# Designing a minibinder against RNA polymerase subunit sigma-70

A lone histidine stands out among the many arginines of this largely helical site on RNA polymerase subunit sigma-70. The binder is a 72-residue miniprotein with three helices.

Target sequence, possibly a single domain: MDLNETYDFLMQIRRKEIIIRRKETQRDELRACLLPGAIRYDRDRVQSTPTDKMADVIARVDELDREIEQLRREKASLVIEISDAIETLEDDYERTVLTEFYIARAPMTEVADAINYSVRRAYHFRKMGVTHLGEVLG

Starting binder: QLELLDQLQAVYEAQLAVQFAYNEAFPDDSGDDDEAAEAEEGTPVGRLRRRFMSRLGSLARREVELRALLAQ

In silico complex, binder last:
């Protein structure tokens, strides 16, 4: 896997976290419709009833919950794969920077602080680590 | 909250784009340690590298800001 392909692949953890957060937000907004006093009775001229509307909301919440659970499992599998590959790297700084940035999802400013180096130096370790990781991943 | 997630996603993609441009500009990156940084100071190469690092730093600060807003 070449350098830029490896960077793109490693960003998948952050991307998947955003997708999960979007679905959690949607699920939470719908779930709020089920709270006492939050669901308003709305007589529909087309034979809809309050129980039918509640059932539709409950079904959609359940669907979102299942989708979220599946995405969390996919993310966990990806985290394990990347973590195992990082652990094969020989350089301690490369392992630390990659773990903090991609697994812990810390911003690079915090990663640099954690290793007591400049931000420029932290980006150097990241690039070297991503290069070597691309060799391990294929 | 969805708008903040859109902005954060855009920051992640911008971080990649800047990194790809940096990798193209510096394909053999022997100049990224502290010793090489001192040798480059004041040169056109050193100024270009600083511009990339400045952009990455700006995106990292924006990432921190957005993540803090999303945690509220």
């Amino acid at each position: 896997m070449d350098l830029n392909e490896t960077y793109d692949f490693l960003m998948q953890i952050r991307r998947k976290e955003i997708i999960i957060r979007r679905k959690e937000t949607q699920r939470d907004e719908l779930r709020a419709c089920l709270l006492p006093g939050a669901i308003r009775y709305d007589r529909d001229r087309v034979q809809s009833t309050p129980t039918d509307k509640m059932a539709d909301v409950i079904a959609r919440v359940d669907e979102l919950d299942r989708e979220i659970e599946q995405l969390r499992r996919e993310k966990a599998s990806l985290v394990i794969e990347i973590s195992d590959a990082i652990e094969t790297l020989e350089d301690d700084y490369e392992r630390t920077v990659l773990t903090e940035f991609y697994i812990a999802r810390a911003p690079m400013t915090e990663v640099a602080d954690a290793i007591n180096y400049s931000v420029r130096r932290a980006y150097h370790f990241r690039k070297m680590g991503v290069t070597h990781l691309g060799e391990v991943l294929g | 909250q969805l708008e903040l997630l859109d902005q954060l996603q855009a920051v992640y993609e911008a971080q990649l784009a800047v990194q790809f441009a940096y990798n193209e500009a510096f394909p053999d990156d022997s100049g990224d340690d502290d010793e090489a940084a001192e040798a480059e100071e004041g040169t056109p190469v050193g100024r270009l590298r600083r511009r990339f690092m400045s952009r990455l730093g700006s995106l990292a600060r924006r990432e921190v800001e957005l993540r803090a807003l999303l945690a509220q």

All structures and outcomes here are computed, with no experiment behind them. Each step makes two mutations in the running best, which is initially the starting binder. Mutated positions always belong to the binder.

## Step 1: D32G and R67Y

Loop residue Asp32 rests against the target's His124. Arg67, in helix 3, hydrogen-bonds to the backbone of target Arg105 and sits near the like-charged Arg14.

The calculation sees essentially no difference, so the running best stays. Tyr67 keeps the backbone bond and reaches target Pro107, while Gly32 only grazes the surface. Contacts gained by binder Asp29 and Asp33 may offset the loss of Leu70's bond to target Arg21.

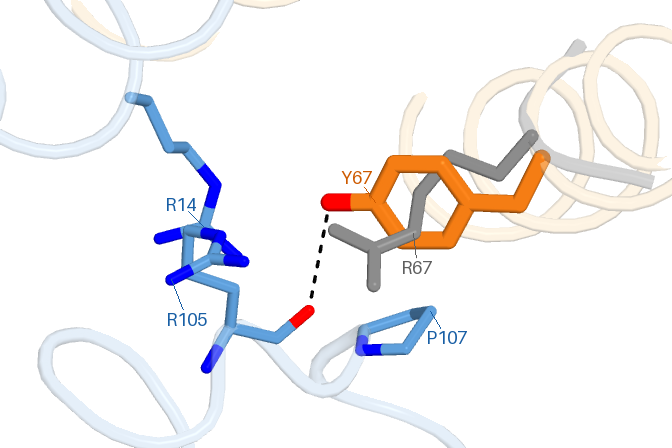
R67Y near target Arg14, Arg105 and Pro107, with the old side chain gray, the new one orange and target residues blue. These views use one predicted model apiece and draw its polar contacts as dashes; only those that persist from model to model count as bonds in the text.

## Step 2: N23P and D29L

Asn23, in helix 1, touches target Leu3 and hydrogen-bonds to Asn4. Loop residue Asp29 lies against target Lys127.

The pair is strongly disfavored by the calculation. Pro23 makes no lasting contact, and Leu29 trades Lys127 for a backbone bond to target His124. Proline may distort the helix, which would fit binder Leu16 and Gln19 also losing contacts.

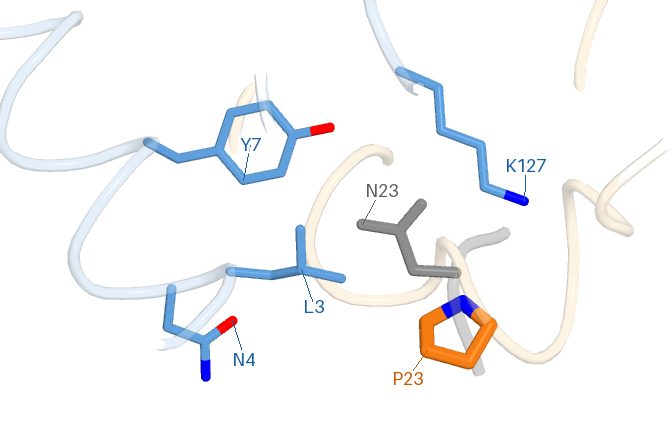
N23P with target Leu3, Asn4, Tyr7 and Lys127.

## Step 3: N23D and L70P

Asn23, the partner of target Leu3 and Asn4, changes alongside Leu70, whose backbone in helix 3 bonds to target Arg21.

This variant underperforms badly in silico. Asp23 keeps Leu3 and finds target Tyr7 and Lys127, but gives up Asn4, while Pro70 loses its hold. Either the rerouted hydrogen bond or the helical proline could be responsible.

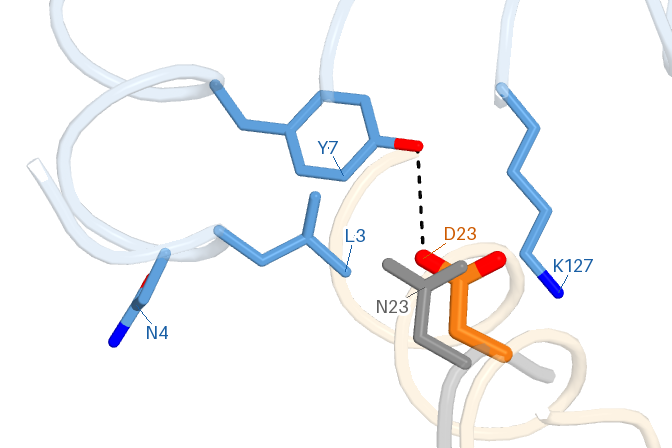
N23D beside target Leu3, Asn4, Tyr7 and Lys127.

## Step 4: L2Q and D32W

Leu2, at the start of helix 1, leans on target Arg22 and Thr25. Asp32 contacts target His124.

The predicted effect is negative. Gln2 exchanges its packing for a hydrogen bond to Arg22. Trp32 lies along target Arg120 and bonds to His124 through its backbone, while the salt bridge to Arg120 passes from binder Glu40 to Asp34. Lost nonpolar cover at position 2 is a plausible cost, though neither mutation is tested alone.

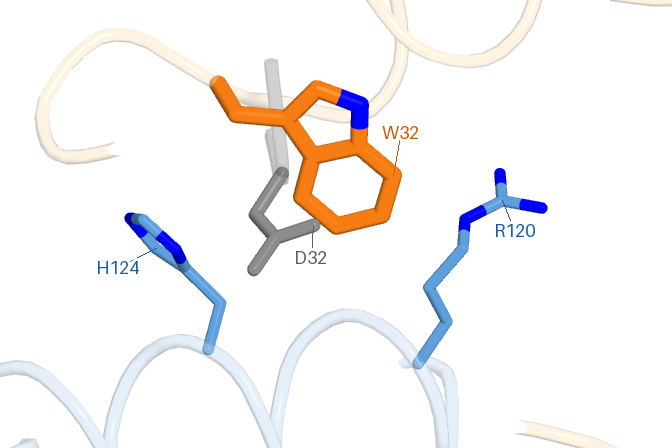
D32W with target Arg120 and His124.

## Step 5: L16D and L56F

Leu16, midway along helix 1, nestles against target Tyr7, Asp8 and Met11. Leu56, in helix 3, meets target Tyr123 with both side chain and backbone.

By the model, the result is far less likely to bind. Asp16 sits near the like-charged Asp8 and takes over target Arg15 from binder Glu13. Phe56 still touches Tyr123 but lacks the backbone bond. Putting a charge on a partly greasy patch is the likelier problem.

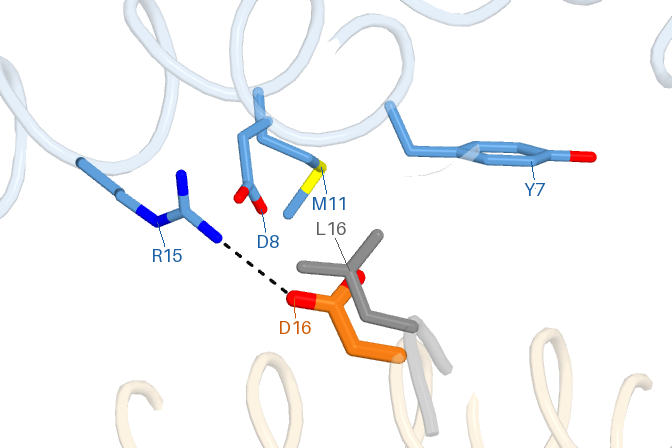
L16D among target Tyr7, Asp8, Met11 and Arg15.

## Step 6: Q19L and E63G

Gln19, in helix 1, hydrogen-bonds to target Tyr7 and Arg126. Glu63, in helix 3, forms a salt bridge with target Arg14 and touches Pro107.

The calculation heavily disfavors this variant and cannot place it reliably on the target. Neither new side chain can make those polar bonds, and glycine may also loosen helix 3.

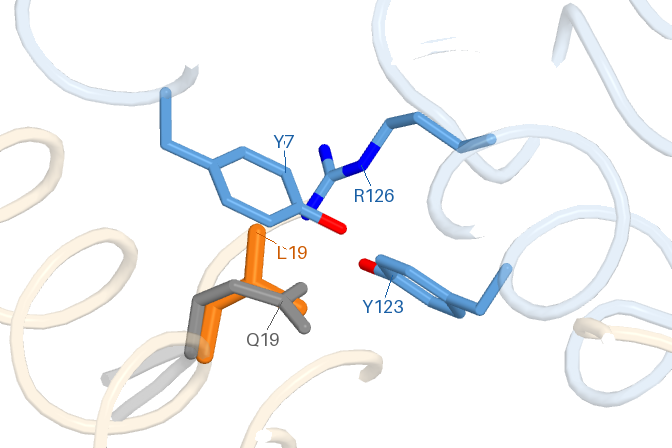
Q19L laid onto the earlier design's pose, with target Tyr7, Tyr123 and Arg126.

## Step 7: S30E and L56Y

Loop residue Ser30 has no consistent partner. Leu56 sits against target Tyr123 and bonds to it through the backbone.

The variant outperforms its parent in silico and becomes the running best. Tyr56 stays against Tyr123 without the backbone bond, and Glu30 just brushes target His124. Several contacts elsewhere disappear, so contacts alone do not explain the gain. Aromatic packing or added negative charge near a basic surface might contribute.

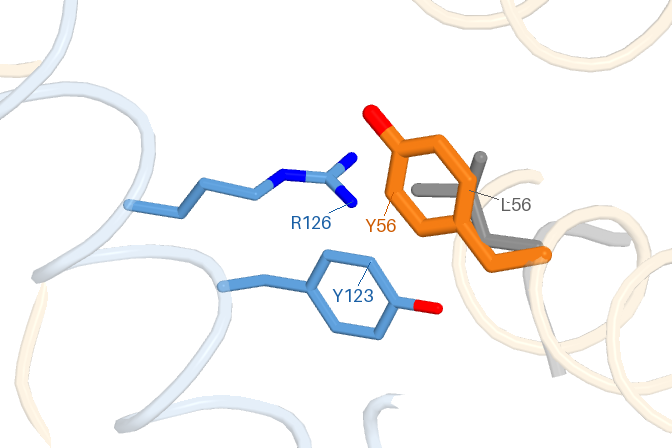
L56Y beside target Tyr123 and Arg126.

## Step 8: Y56L and R67E

Tyr56, which contacts target Tyr123, reverts to leucine. Arg67 bonds to the backbone of target Arg105, despite the nearby positive charges of that residue and Arg14.

The model rates this version less likely to bind. Leu56 still meets Tyr123. Glu67 leaves Arg105 for a salt bridge with target Arg21, while binder Leu70 and Gln9 lose their bonds to Arg21 and Arg22. Better charge matching may not repay those losses, but the reversion could also be the cause.

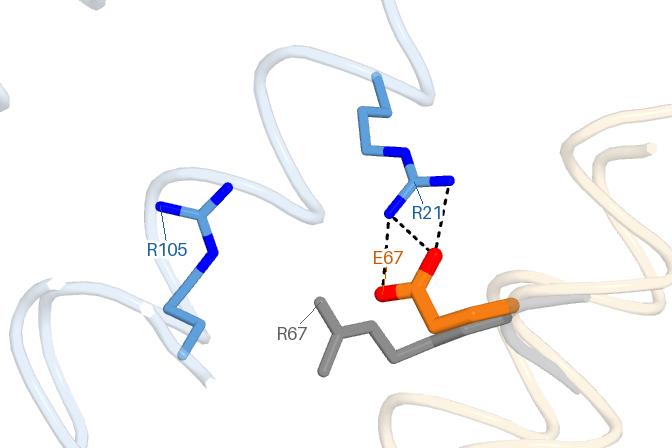
R67E with target Arg21 and Arg105.

## Step 9: E30A and E40D

Glu30 lightly touches target His124, and Glu40, in helix 2, pairs with target Arg120.

The predicted effect is negative. Neither replacement holds a contact. Aspartate keeps the charge but is one carbon shorter, perhaps too short to reach Arg120, and alanine removes a charge from the loop.

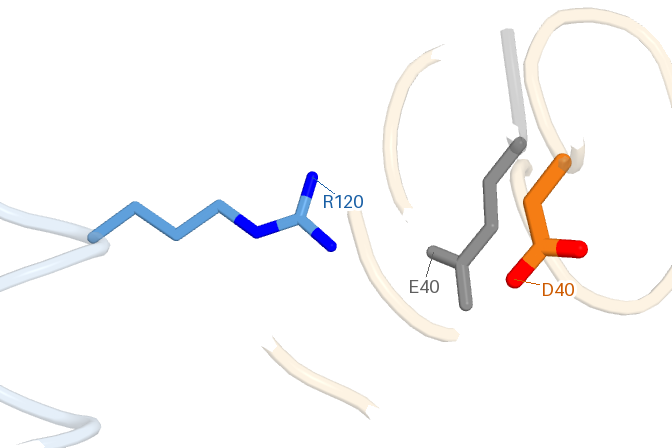
E40D near target Arg120.

## Step 10: Y12W and N23V

Tyr12, in helix 1, fits against target Met11, Arg14 and Ile18. Asn23 contacts target Leu3 and Asn4.

In silico, the pair underperforms by a wide margin. The binder shifts, Trp12 loses Met11, and Val23 touches Leu3 and target Lys127 with no bond to Asn4. Binder Gln19 also loses its hydrogen bonds. A bulkier ring or a missing polar anchor could each unseat the helix.

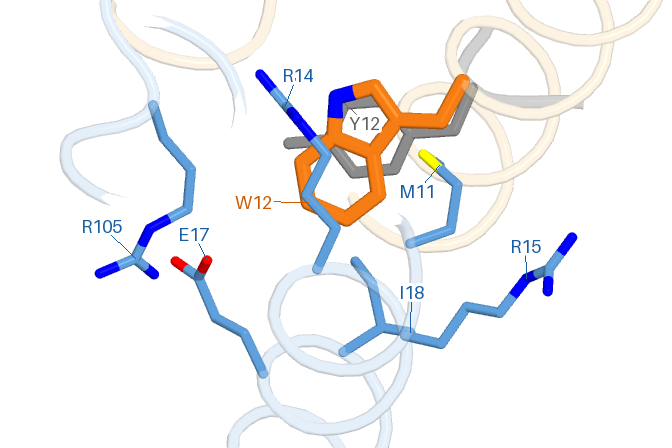
Y12W with target Met11, Arg14, Arg15, Glu17, Ile18 and Arg105.

## Step 11: Q9K and E40Y

Gln9, in helix 1, touches target Ile18 and hydrogen-bonds to Arg22. Glu40 forms a salt bridge with target Arg120.

These mutations are strongly disfavored by the calculation. Lys9 retains only Ile18, and Tyr40 finds no regular partner. Both polar links are gone and the binder is less negative, which probably suits this arginine-rich surface poorly.

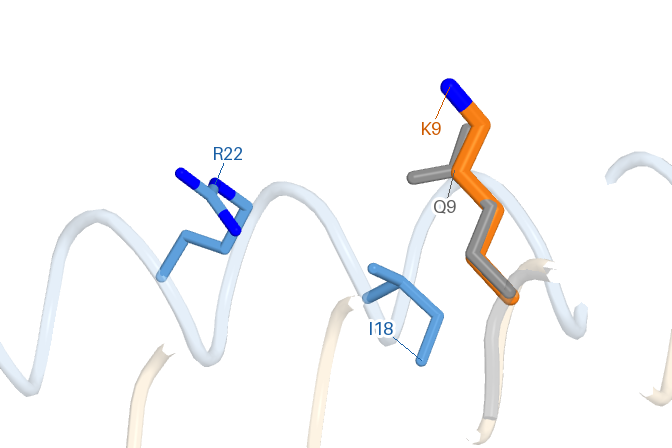
Q9K beside target Ile18 and Arg22.

## Step 12: D32W and M53F

In the running best, Asp32 pairs with target Arg120, touches His124 and makes a backbone bond to Arg121. Met53, in helix 3, rests on Arg120.

The model finds this variant more likely to bind, and it becomes the running best. Trp32 covers Arg120 and His124, with backbone bonds to Arg121 and His124, while Phe53 spans Arg120 and target Tyr123. Binder Tyr22 now reaches target Lys127. Arg120 loses its salt bridges, but also its like-charged neighbor, binder Arg49.

Aromatic faces often lie well against arginine, which may explain the gain. D32W also appeared in step 4, so its value may depend on the surrounding sequence, or L2Q may have masked it.

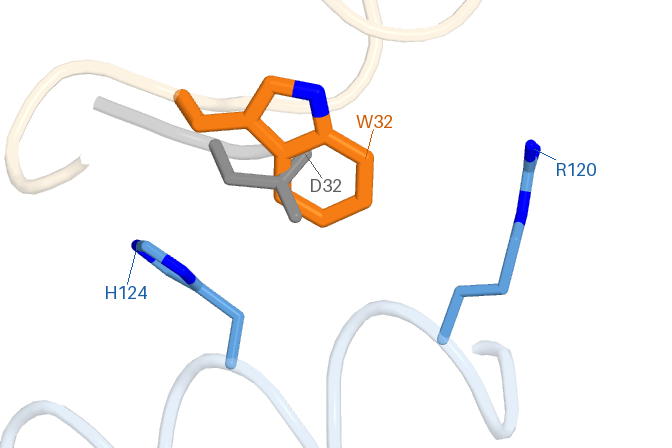
D32W against target Arg120 and His124.

## Step 13: W32D and Y56L

Both positions return to their starting residues. Trp32 engages target Arg120, Arg121 and His124, and Tyr56 contacts target Tyr123.

The double reversion underperforms in silico. Asp32 only skims its neighbors, and binder Tyr22 and Asp29 let go of target Lys127, while Leu56 still meets Tyr123. This suggests that tryptophan helps seat the loop, although Tyr56 may matter too.

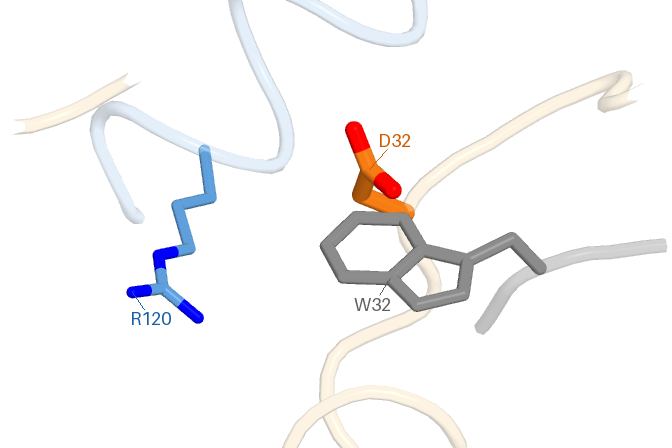
W32D near target Arg120, with the old binder laid onto the new pose.

## Step 14: E30L and A37D

Glu30 now rests on target Met128. Ala37, in helix 2, hardly reaches target Arg120.

The predicted effect is neutral, and the running best is kept. Leu30 preserves the Met128 contact and adds a backbone bond to target His124. Asp37 forms a salt bridge with Arg120, possibly offset by binder Arg50 coming near the same residue. Position 30 apparently need not be charged here.

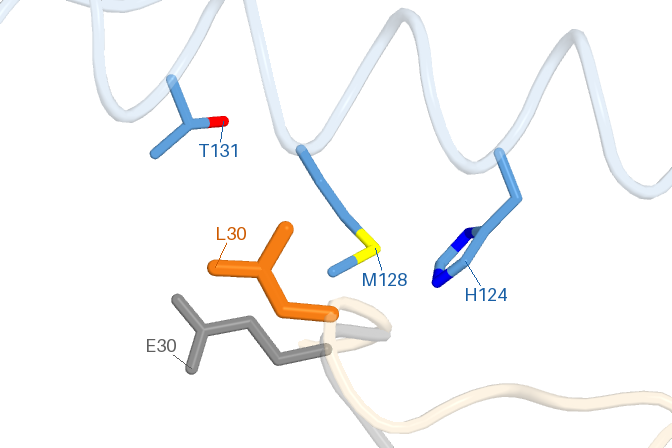
E30L with target His124, Met128 and Thr131.

## Step 15: N23M and A37Y

Asn23 sits against target Leu3 and bonds to Asn4, while Ala37 is at the fringe of target Arg120.

By the model, binding becomes much less likely, and no trustworthy placement emerges. Methionine cannot reproduce the amide's hydrogen bonding, and tyrosine might crowd the area around Arg120.

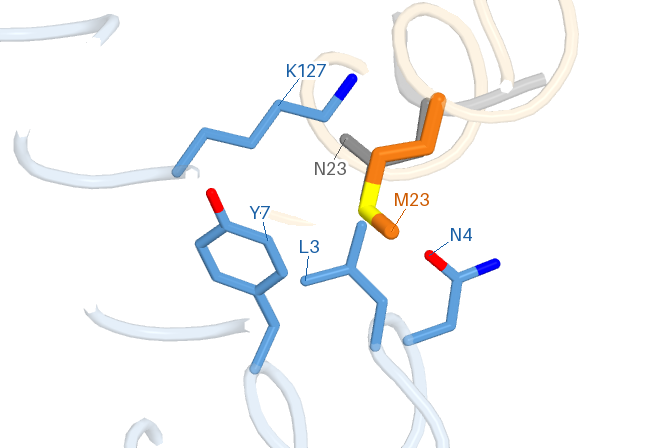
N23M laid onto the earlier design's pose, with target Leu3, Asn4, Tyr7 and Lys127.

## Step 16: Y22F and E30D

Tyr22, in helix 1, lies against target Lys127, and Glu30 against target Met128.

The calculation disfavors this conservative pair. Phe22 scarcely reaches Lys127, Asp30 falls out of contact, and binder Asp29, Trp32 and Asp34 each lose an interaction. Tyrosine's hydroxyl or glutamate's extra length may help position the loop.

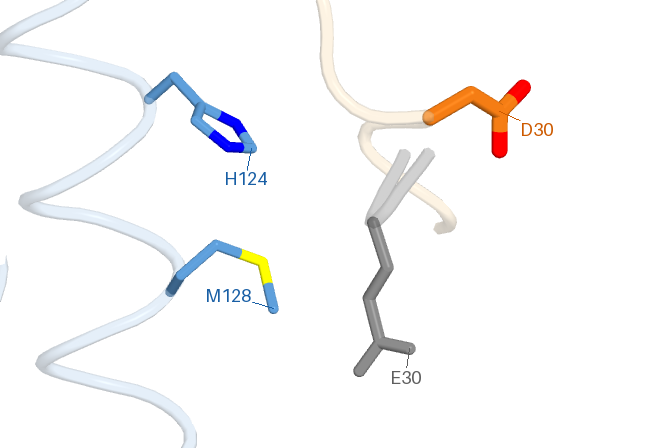
E30D near target His124 and Met128.

## Step 17: E13Q and D29H

Glu13, in helix 1, forms a salt bridge with target Arg15, and Asp29 forms one with target Lys127.

The predicted effect is strongly negative, with the binder's position left uncertain. Removing acids that face basic residues at separate parts of the site is a plausible cause.

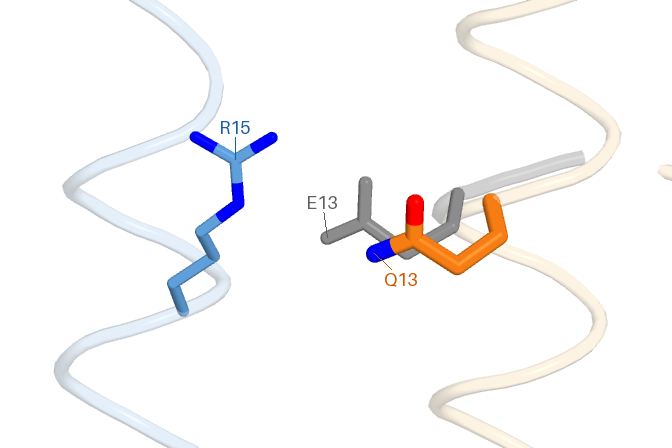
E13Q laid onto the earlier design's pose, beside target Arg15.

## What this target wants from a binder

The overall best comes from step 12 and carries S30E, D32W, M53F and L56Y. The calculation strongly favors it over the start and is confident in its interface.

Final binder: QLELLDQLQAVYEAQLAVQFAYNEAFPDDEGWDDEAAEAEEGTPVGRLRRRFFSRYGSLARREVELRALLAQ

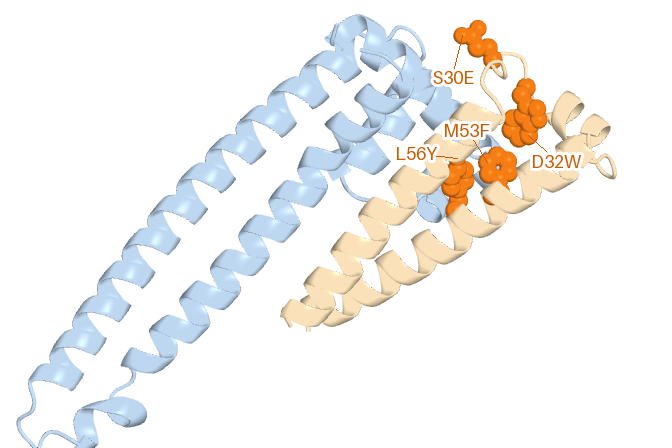
The final complex, with the target pale blue, the binder pale orange and side chains that differ from the start as orange spheres.

Because mutations come in pairs, individual preferences remain inferences. Along helix 1, the predictions favor keeping nonpolar packing from Leu2, Leu5, Leu8, Tyr12 and Leu16 against the target's stretch from Tyr7 to Thr25. They also favor amides at binder Gln9, Gln19 and Asn23, facing target Arg22, Tyr7 with Arg126, and Asn4, respectively. Every variant that replaces Asn23 fares far worse in silico.

Acids appear best kept where they meet a basic partner: binder Asp6, Glu13, Asp29 and Glu63 with target Arg22, Arg15, Lys127 and Arg14. Around target Arg120, Tyr123 and His124, the model prefers the aromatic combination of binder Trp32, Phe53 and Tyr56. Position 30 seems to need enough nonpolar length to reach target Met128, which glutamate and leucine both supply.

The predictions argue against proline or glycine in the contacting helices, an acid at position 16, a positive charge at position 9, and shortening side chains that only just reach their partners. A new salt bridge does not guarantee better predicted binding, especially when existing contacts are lost with it.